# Swapping side chains on a minibinder for an L-2-amino-thiazoline-4-carboxylic acid hydrolase

Target hydrolase, from unclassified Methanomassiliicoccales: MGELKNIAYSRDEKEAMLGQAMSQWWLGAIATMMKAMGPEATMKAYGPTMRQIGRDWANQFVKEKGFKGHDAMATASVIRMWESMMGIEGKVLEASPDKVVVRNTSCPLAKAMPQACESLECAIWGHLDVISPGYRFESRANMTKGDPYCEWCIEKKR

Starting minibinder: MDFKKFFKLEVKVILKAFGIDPSSSKEEREKAVKKIVKTVVEQLKEMFEWSDEKAEEMLKLFEDVLLE

This is the structural model for those sequences.
Amino acid sequence: MGELKNIAYSRDEKEAMLGQAMSQWWLGAIATMMKAMGPEATMKAYGPTMRQIGRDWANQFVKEKGFKGHDAMATASVIRMWESMMGIEGKVLEASPDKVVVRNTSCPLAKAMPQACESLECAIWGHLDVISPGYRFESRANMTKGDPYCEWCIEKKR
Amino acid sequence: MDFKKFFKLEVKVILKAFGIDPSSSKEEREKAVKKIVKTVVEQLKEMFEWSDEKAEEMLKLFEDVLLE
């Protein structure tokens, strides 16, 4: 009787695999819920949870990394880290303590339903709740809605 | 970052949305999770045009994370 190979991943490899799988799982989960209950009920159930997830991740990041900033650049930096881990590519168009604008031109989710992006925006608001509570988030363009790129802004509230 | 916490929080939302009683036995919850994972993978397979092999790989990955 031959033995099967013991194929094992290291701890770091498992974390990278889970990070890459995170967007796919959550996209599939949203699609599944939308098929079962429609877009409005899905976002009513899912939005608050995603915002809390965003707060939890921001709190963990601040605690683990000693992150100290509280302006638009602070939260935008954390959001771009998450975007990079998800395979989203783009550039910073504006960056100051009061305002950051980012344009993303490549995204694995570009042809997904808009609700996938709406749920991520809830998580962005969760990050703002923790890191930069005097700031707001605005989506200016979105590839899931037919735009040629995504563009978002984090800006100090007036 | 603890990605397993993310998946577990999301599965709780999905179970609640599909009416799975939080007082259900571990066996009943695990059965429900496996059914949900299968459905999610089917949606993703269609979305991303995954091969049967890729879909099976992702099924095992999600089950491993969510049932451990």

The site was a largely nonpolar, helical surface. The binder's first helix lay along target Met22, Trp25, Tyr46 and Ile53, its second crossed Gly28 and Thr32, and its third reached Leu18 and Ala21. All structures and binding outcomes here were computed, and none was measured. Each variant was built from, and compared with, the best design so far, called the incumbent.

## The first helix and its neighbors

The first variant combined Met1Pro and Glu10Ile. Met1 had touched target Trp57 and Trp82, while Glu10 lay against target Trp25 and hydrogen-bonded to Tyr46. The calculation favored the pair, which became the incumbent. Both new residues kept those partners, though the hydrogen bond disappeared. Isoleucine may suit aromatic surroundings better than a carboxylate, which is costly to bury, but proline could also have contributed.

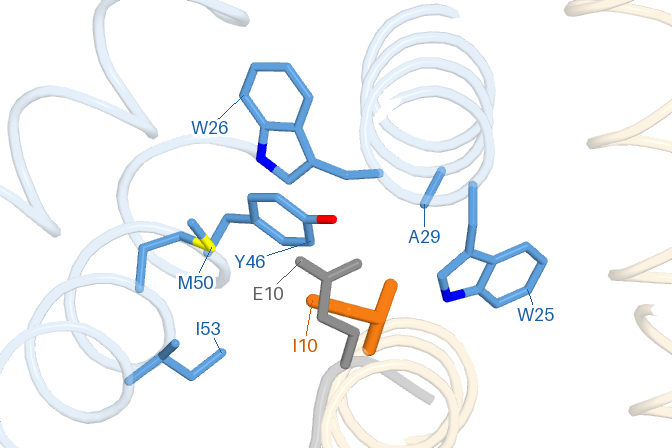
Glu10Ile near target Trp25 and Tyr46, with the old side chain gray, the new one orange and target residues blue. Here and below, any dashes link polar atoms that lie close in one sampled model; only those that persist from model to model count as bonds in the text.

Phe7Trp came with Leu61Val. Phe7 had contacted target Leu18, Ala21, Met22 and Trp25, and Leu61 had met Leu18. This was a far poorer predicted binder. Both positions lost Leu18, and residue 7's backbone hydrogen bond to Trp25 vanished. The larger ring may have fitted badly, or valine may have been too short.

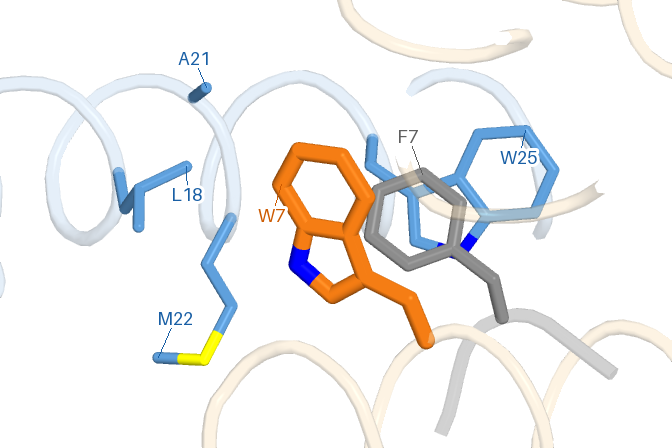
Phe7Trp beside target Leu18, Ala21, Met22 and Trp25.

Phe6Ser removed a ring that had rested on target Met22, Trp25, Trp26 and Ile53. The swap was favored and carried forward. Serine hydrogen-bonded to target Trp57, while binder Ile10 gained contact with Met22 and Trp26. The smaller residue probably let its neighbor settle closer.

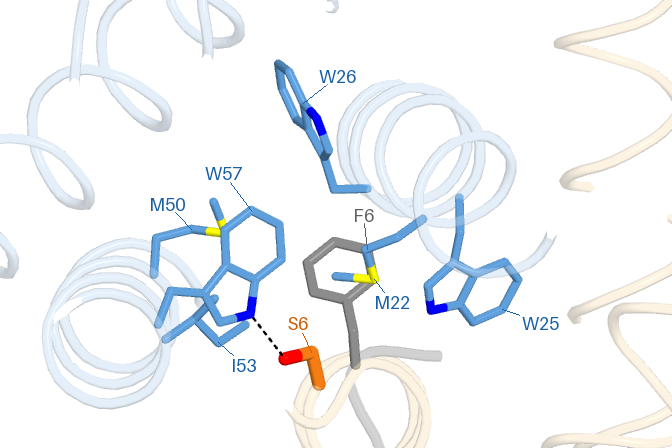
Phe6Ser among target Met22, Trp26, Ile53 and Trp57.

Thr39Leu and Leu44Glu changed the second helix, where Thr39 had touched target Thr32 and Leu44 had covered Gln24 and Gly28. The calculation strongly disfavored them. Leucine only grazed Thr32, while glutamate kept the old contacts and added hydrogen bonds to the target backbone. These contacts did not explain so large a drop.

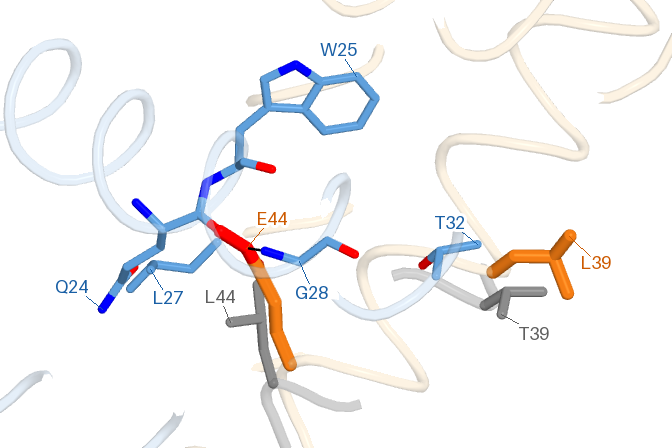
Leu44Glu and Thr39Leu near target Gln24, Gly28 and Thr32.

Next came Ile10Arg with Phe18Ile. Ile10 had nestled among target Met22, Trp25, Trp26, Tyr46 and Ile53, and Phe18 had lain on Thr32 and Ala36. The result was a much poorer predicted binder, with no reliable placement on the target. A long, charged side chain in that greasy hollow was a plausible cause, although the lost ring may also have mattered.

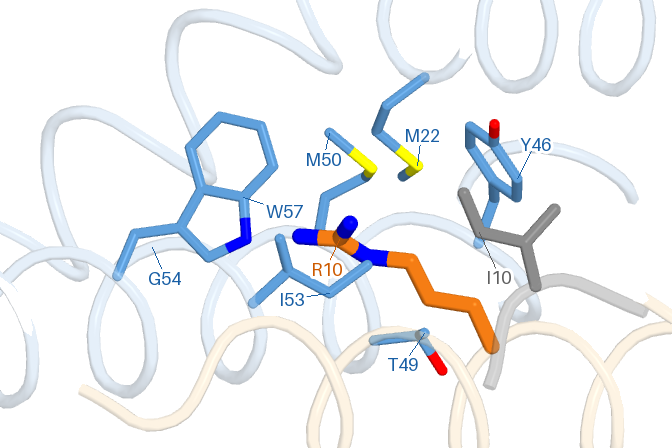
Ile10Arg laid onto the earlier design's pose, near target Met22, Tyr46 and Ile53.

Val11Leu and Leu15Lys altered one residue that touched target Trp25 and another with no steady partner. A better predicted binder, this variant took over as incumbent. Leu11 stayed on Trp25, binder Ile14 joined it, and Lys15 remained free of lasting target contacts. Fuller packing around the tryptophan may have helped, as may a charge facing solvent.

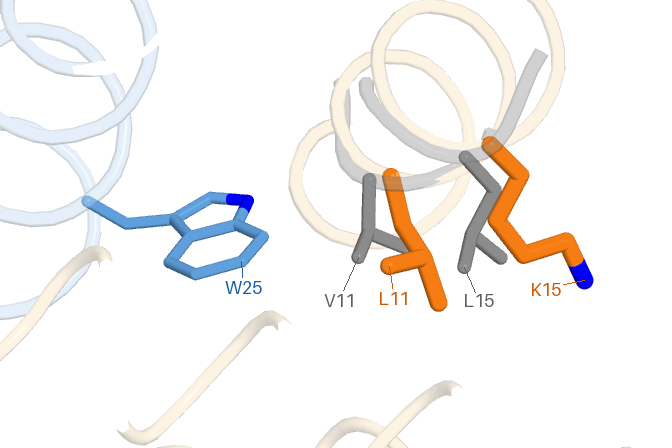
Val11Leu and Leu15Lys, with target Trp25.

## The second helix and the amino terminus

Gln43Asn was paired with Leu44Glu, replacing residues that had met target Thr32 and target Gln24 and Gly28, respectively. Predicted binding was essentially unchanged, so the incumbent stayed. Asn43 hydrogen-bonded to target Thr32 and Lys35, and Glu44 to the Gly28 backbone. Glutamate was thus tolerable here, suggesting that its earlier result depended on Thr39Leu or on the surrounding sequence.

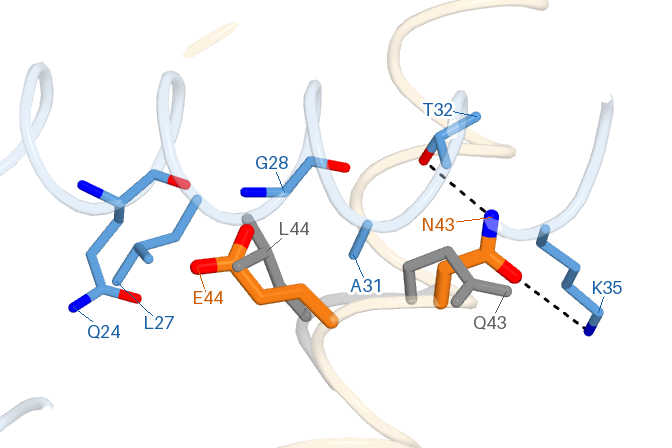
Leu44Glu and Gln43Asn near target Gly28, Thr32 and Lys35.

Pro1Lys and Leu9His replaced residues lying on target Trp57 and Trp82 and on target Ile53, respectively. The pair was heavily disfavored by the calculation. His9 still reached Ile53, but Lys1 found no steady partner. Binder Asp2 lost its backbone hydrogen bond to target Gln60, and binder Lys5 its salt bridge to Asp56, suggesting that this end had loosened.

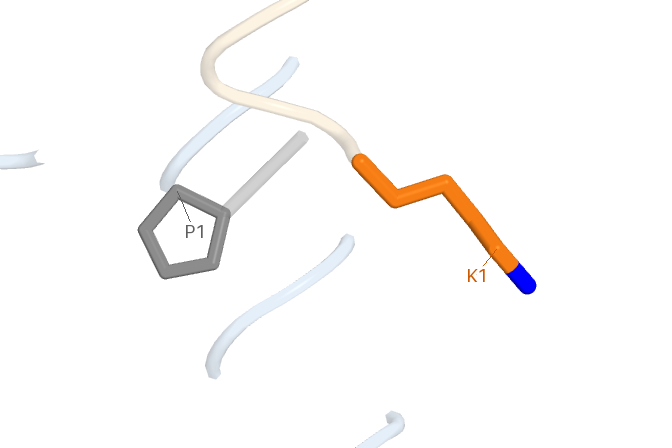
Pro1Lys, with the old binder laid onto the new pose and no target residue close enough to draw.

In the variant carrying Gln43Leu and Phe62Thr, the old glutamine had touched target Thr32, and the old ring Ala21, Gln24 and Trp25. It proved a far poorer predicted binder. No dependable pose emerged. Removing a large nonpolar support from the third helix was a possible reason, but the swaps were not separated.

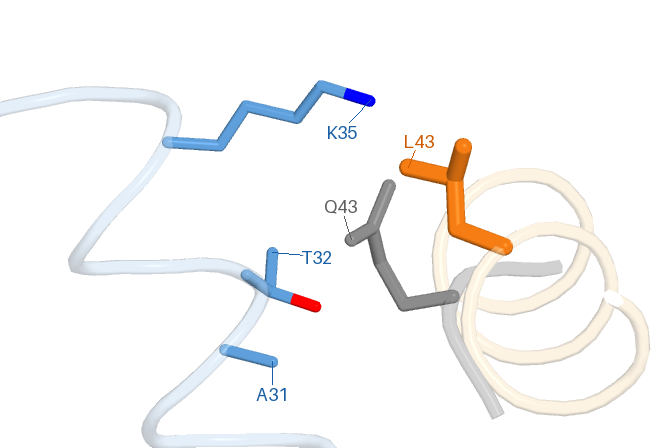
Gln43Leu laid onto the earlier design's pose, beside target Ala31, Thr32 and Lys35.

## Around target Met22 and Trp25

Phe3Thr shortened a side chain spanning target Glu15, Leu18, Gly19, Met22 and Trp57. The calculation disfavored it. Threonine reached only Leu18 and Met22. Glycine leaves an open patch on a helix, which a broad ring probably covered better.

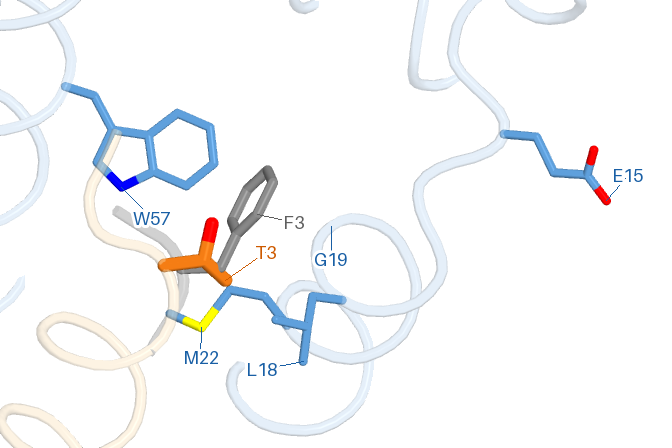
Phe3Thr near target Glu15, Leu18, Gly19, Met22 and Trp57.

Phe7Met was then combined with Gln43Asn. Phe7 had been touching target Ala21, Met22 and Trp25, and Gln43 target Thr32. Together they made a better predicted binder and the new incumbent. Met7 preserved those contacts and the backbone hydrogen bond to Trp25. Asn43 hydrogen-bonded to target Thr32 and Lys35, and binder Glu46 gained a salt bridge to that lysine. Methionine's flexibility, the polar network or both could have been responsible.

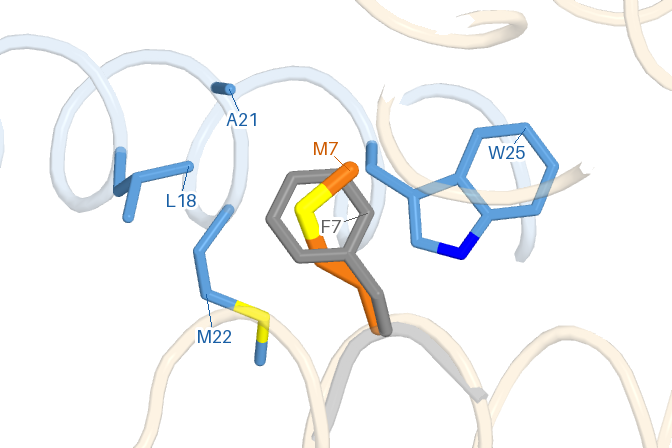
Phe7Met beside target Ala21, Met22 and Trp25.

Glu46Phe and Leu66Tyr changed the salt-bridge partner of target Lys35 and a leucine resting on target Trp25. This variant was disfavored. Tyr66 kept its contact and added a hydrogen bond to Trp25, but Phe46 had no consistent partner. Losing the charge pair may have outweighed anything the tyrosine offered.

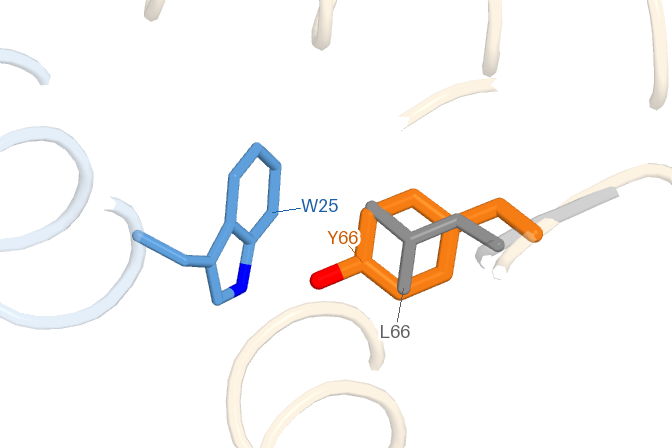
Leu66Tyr next to target Trp25.

Ser6Gln lengthened the residue that touched target Met22 and Ile53 and hydrogen-bonded to Trp57. A much poorer predicted binder resulted. Glutamine retained those interactions, yet binder Lys5 lost target Asp56 and binder Leu9 lost Ile53. Extra bulk probably nudged the helix away, consistent with the earlier gain from shrinking this position.

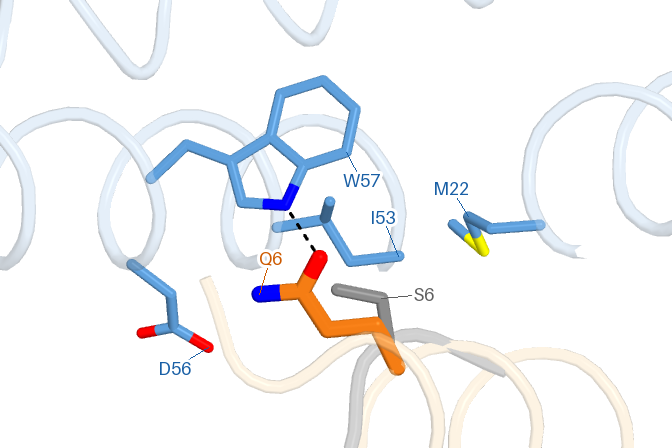
Ser6Gln among target Met22, Ile53, Asp56 and Trp57.

Phe3Asp with Ser6Ala removed both the ring over target Gly19 and the hydroxyl bonded to target Trp57. The calculation disfavored the combination. Asp3 formed a salt bridge with target Arg11 and a hydrogen bond to the Gly19 backbone, while alanine kept only nonpolar contacts. The new bonds apparently could not make up for what was lost.

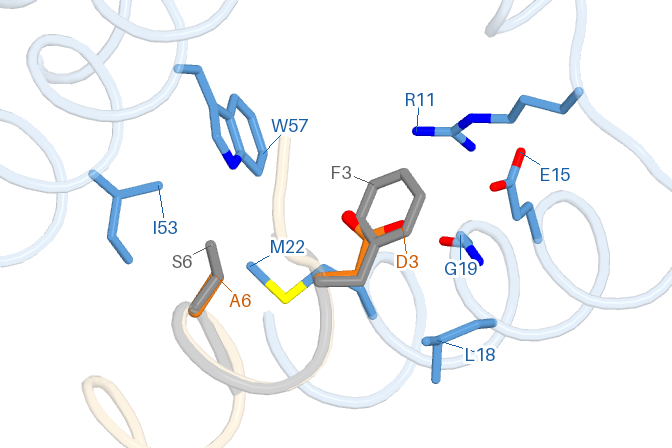
Phe3Asp and Ser6Ala near target Arg11, Gly19, Met22 and Trp57.

## The edges of the site

Asn43Ala and Lys54Gln replaced the hydrogen-bond partner of target Thr32 and Lys35 and a lysine that brushed target Gln20. The calculation showed no real preference, and the incumbent remained. Ala43 made only glancing contacts, and Gln54 no steady ones. Asparagine's hydrogen bonds therefore seemed dispensable.

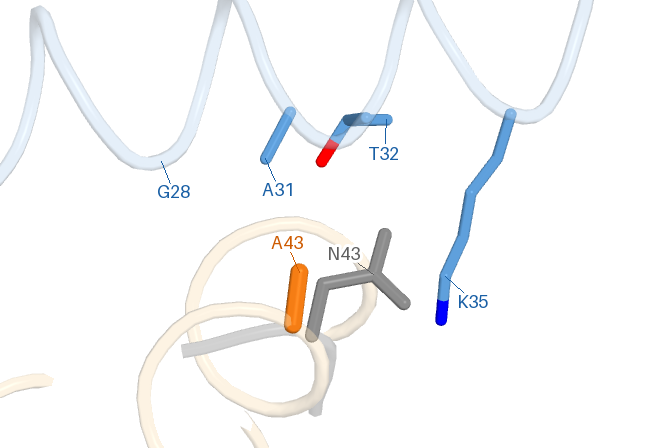
Asn43Ala near target Gly28, Ala31, Thr32 and Lys35.

Pro1Lys returned alongside Ile14Glu. Pro1 had sat on target Trp57 and Trp82, and Ile14 on Trp25, Ala29 and Met33. This was a poorer predicted binder. Lys1 left the tryptophans and made a backbone hydrogen bond to target Glu15. Glu14 hydrogen-bonded to target Tyr46 but gave up Trp25 and Met33. Either loss of nonpolar packing could have been costly.

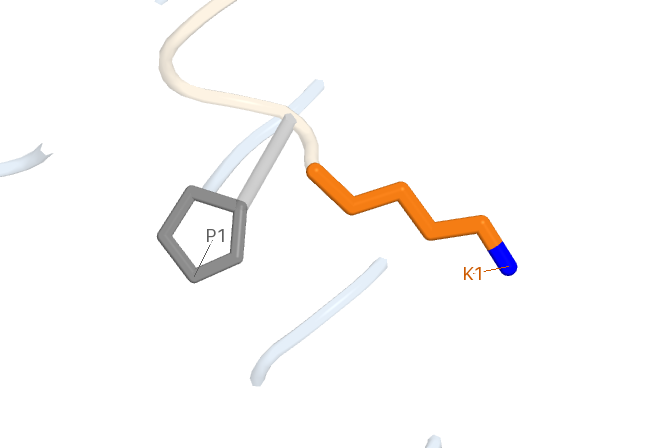
Pro1Lys, shown with the old binder laid onto the new pose and no target residue within drawing range.

Leu44Phe enlarged the residue covering target Gln24 and Gly28. It was disfavored by the calculation. The ring added contact with target Leu27, but binder Met47 lost that partner, so the added bulk may simply have displaced a neighbor.

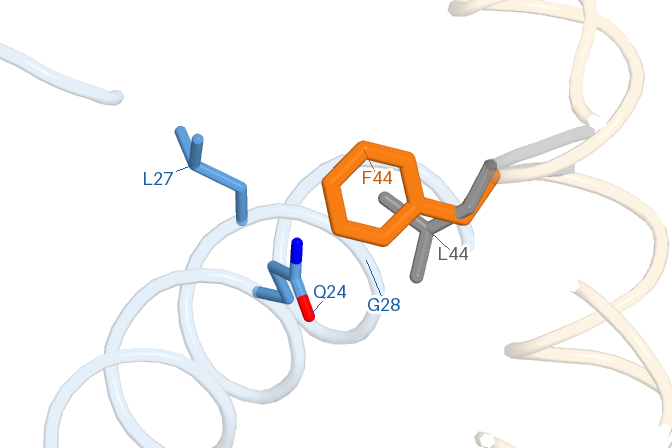
Leu44Phe beside target Gln24, Leu27 and Gly28.

## What the predictions favor at this site

The best design carried Met1Pro, Phe6Ser, Phe7Met, Glu10Ile, Val11Leu, Leu15Lys and Gln43Asn. It was a far better predicted binder than the start, with a confidently modelled interface.

Its sequence: PDFKKSMKLILKVIKKAFGIDPSSSKEEREKAVKKIVKTVVENLKEMFEWSDEKAEEMLKLFEDVLLE

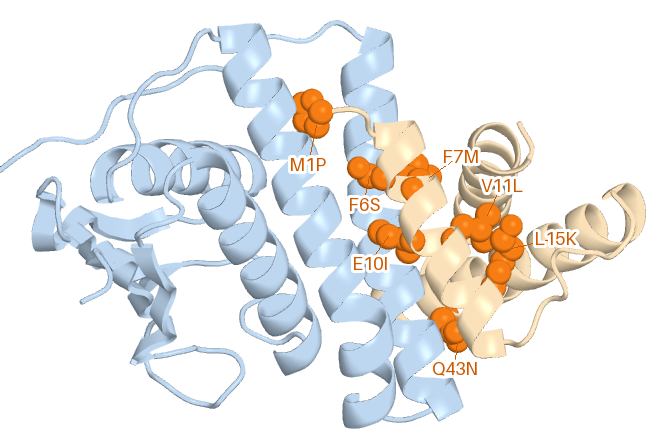
The final complex, with the target pale blue, the binder pale orange and side chains that differ from the start as orange spheres.

The predictions favored a nonpolar face around target Met22 and Trp25, built from binder Met7, Ile10, Leu11 and Ile14 and supported by Phe62. They also favored a broad ring at binder position 3 over target Gly19, and a small serine at position 6 within hydrogen-bonding reach of Trp57. Proline at position 1 suited the target's Trp57 and Trp82. At the rim, salt bridges from binder Lys5 to target Asp56 and from binder Glu46 to target Lys35 accompanied the better designs, while position 43 accepted asparagine or alanine.

The calculations argued against extra bulk at binder positions 6 and 44. Tryptophan at 7 and charges at 1, 3, 10 or 14 also looked unpromising, though that evidence came only from paired swaps. Across the site, added hydrogen bonds were no guarantee of better predicted binding, especially when they came at the expense of close nonpolar packing.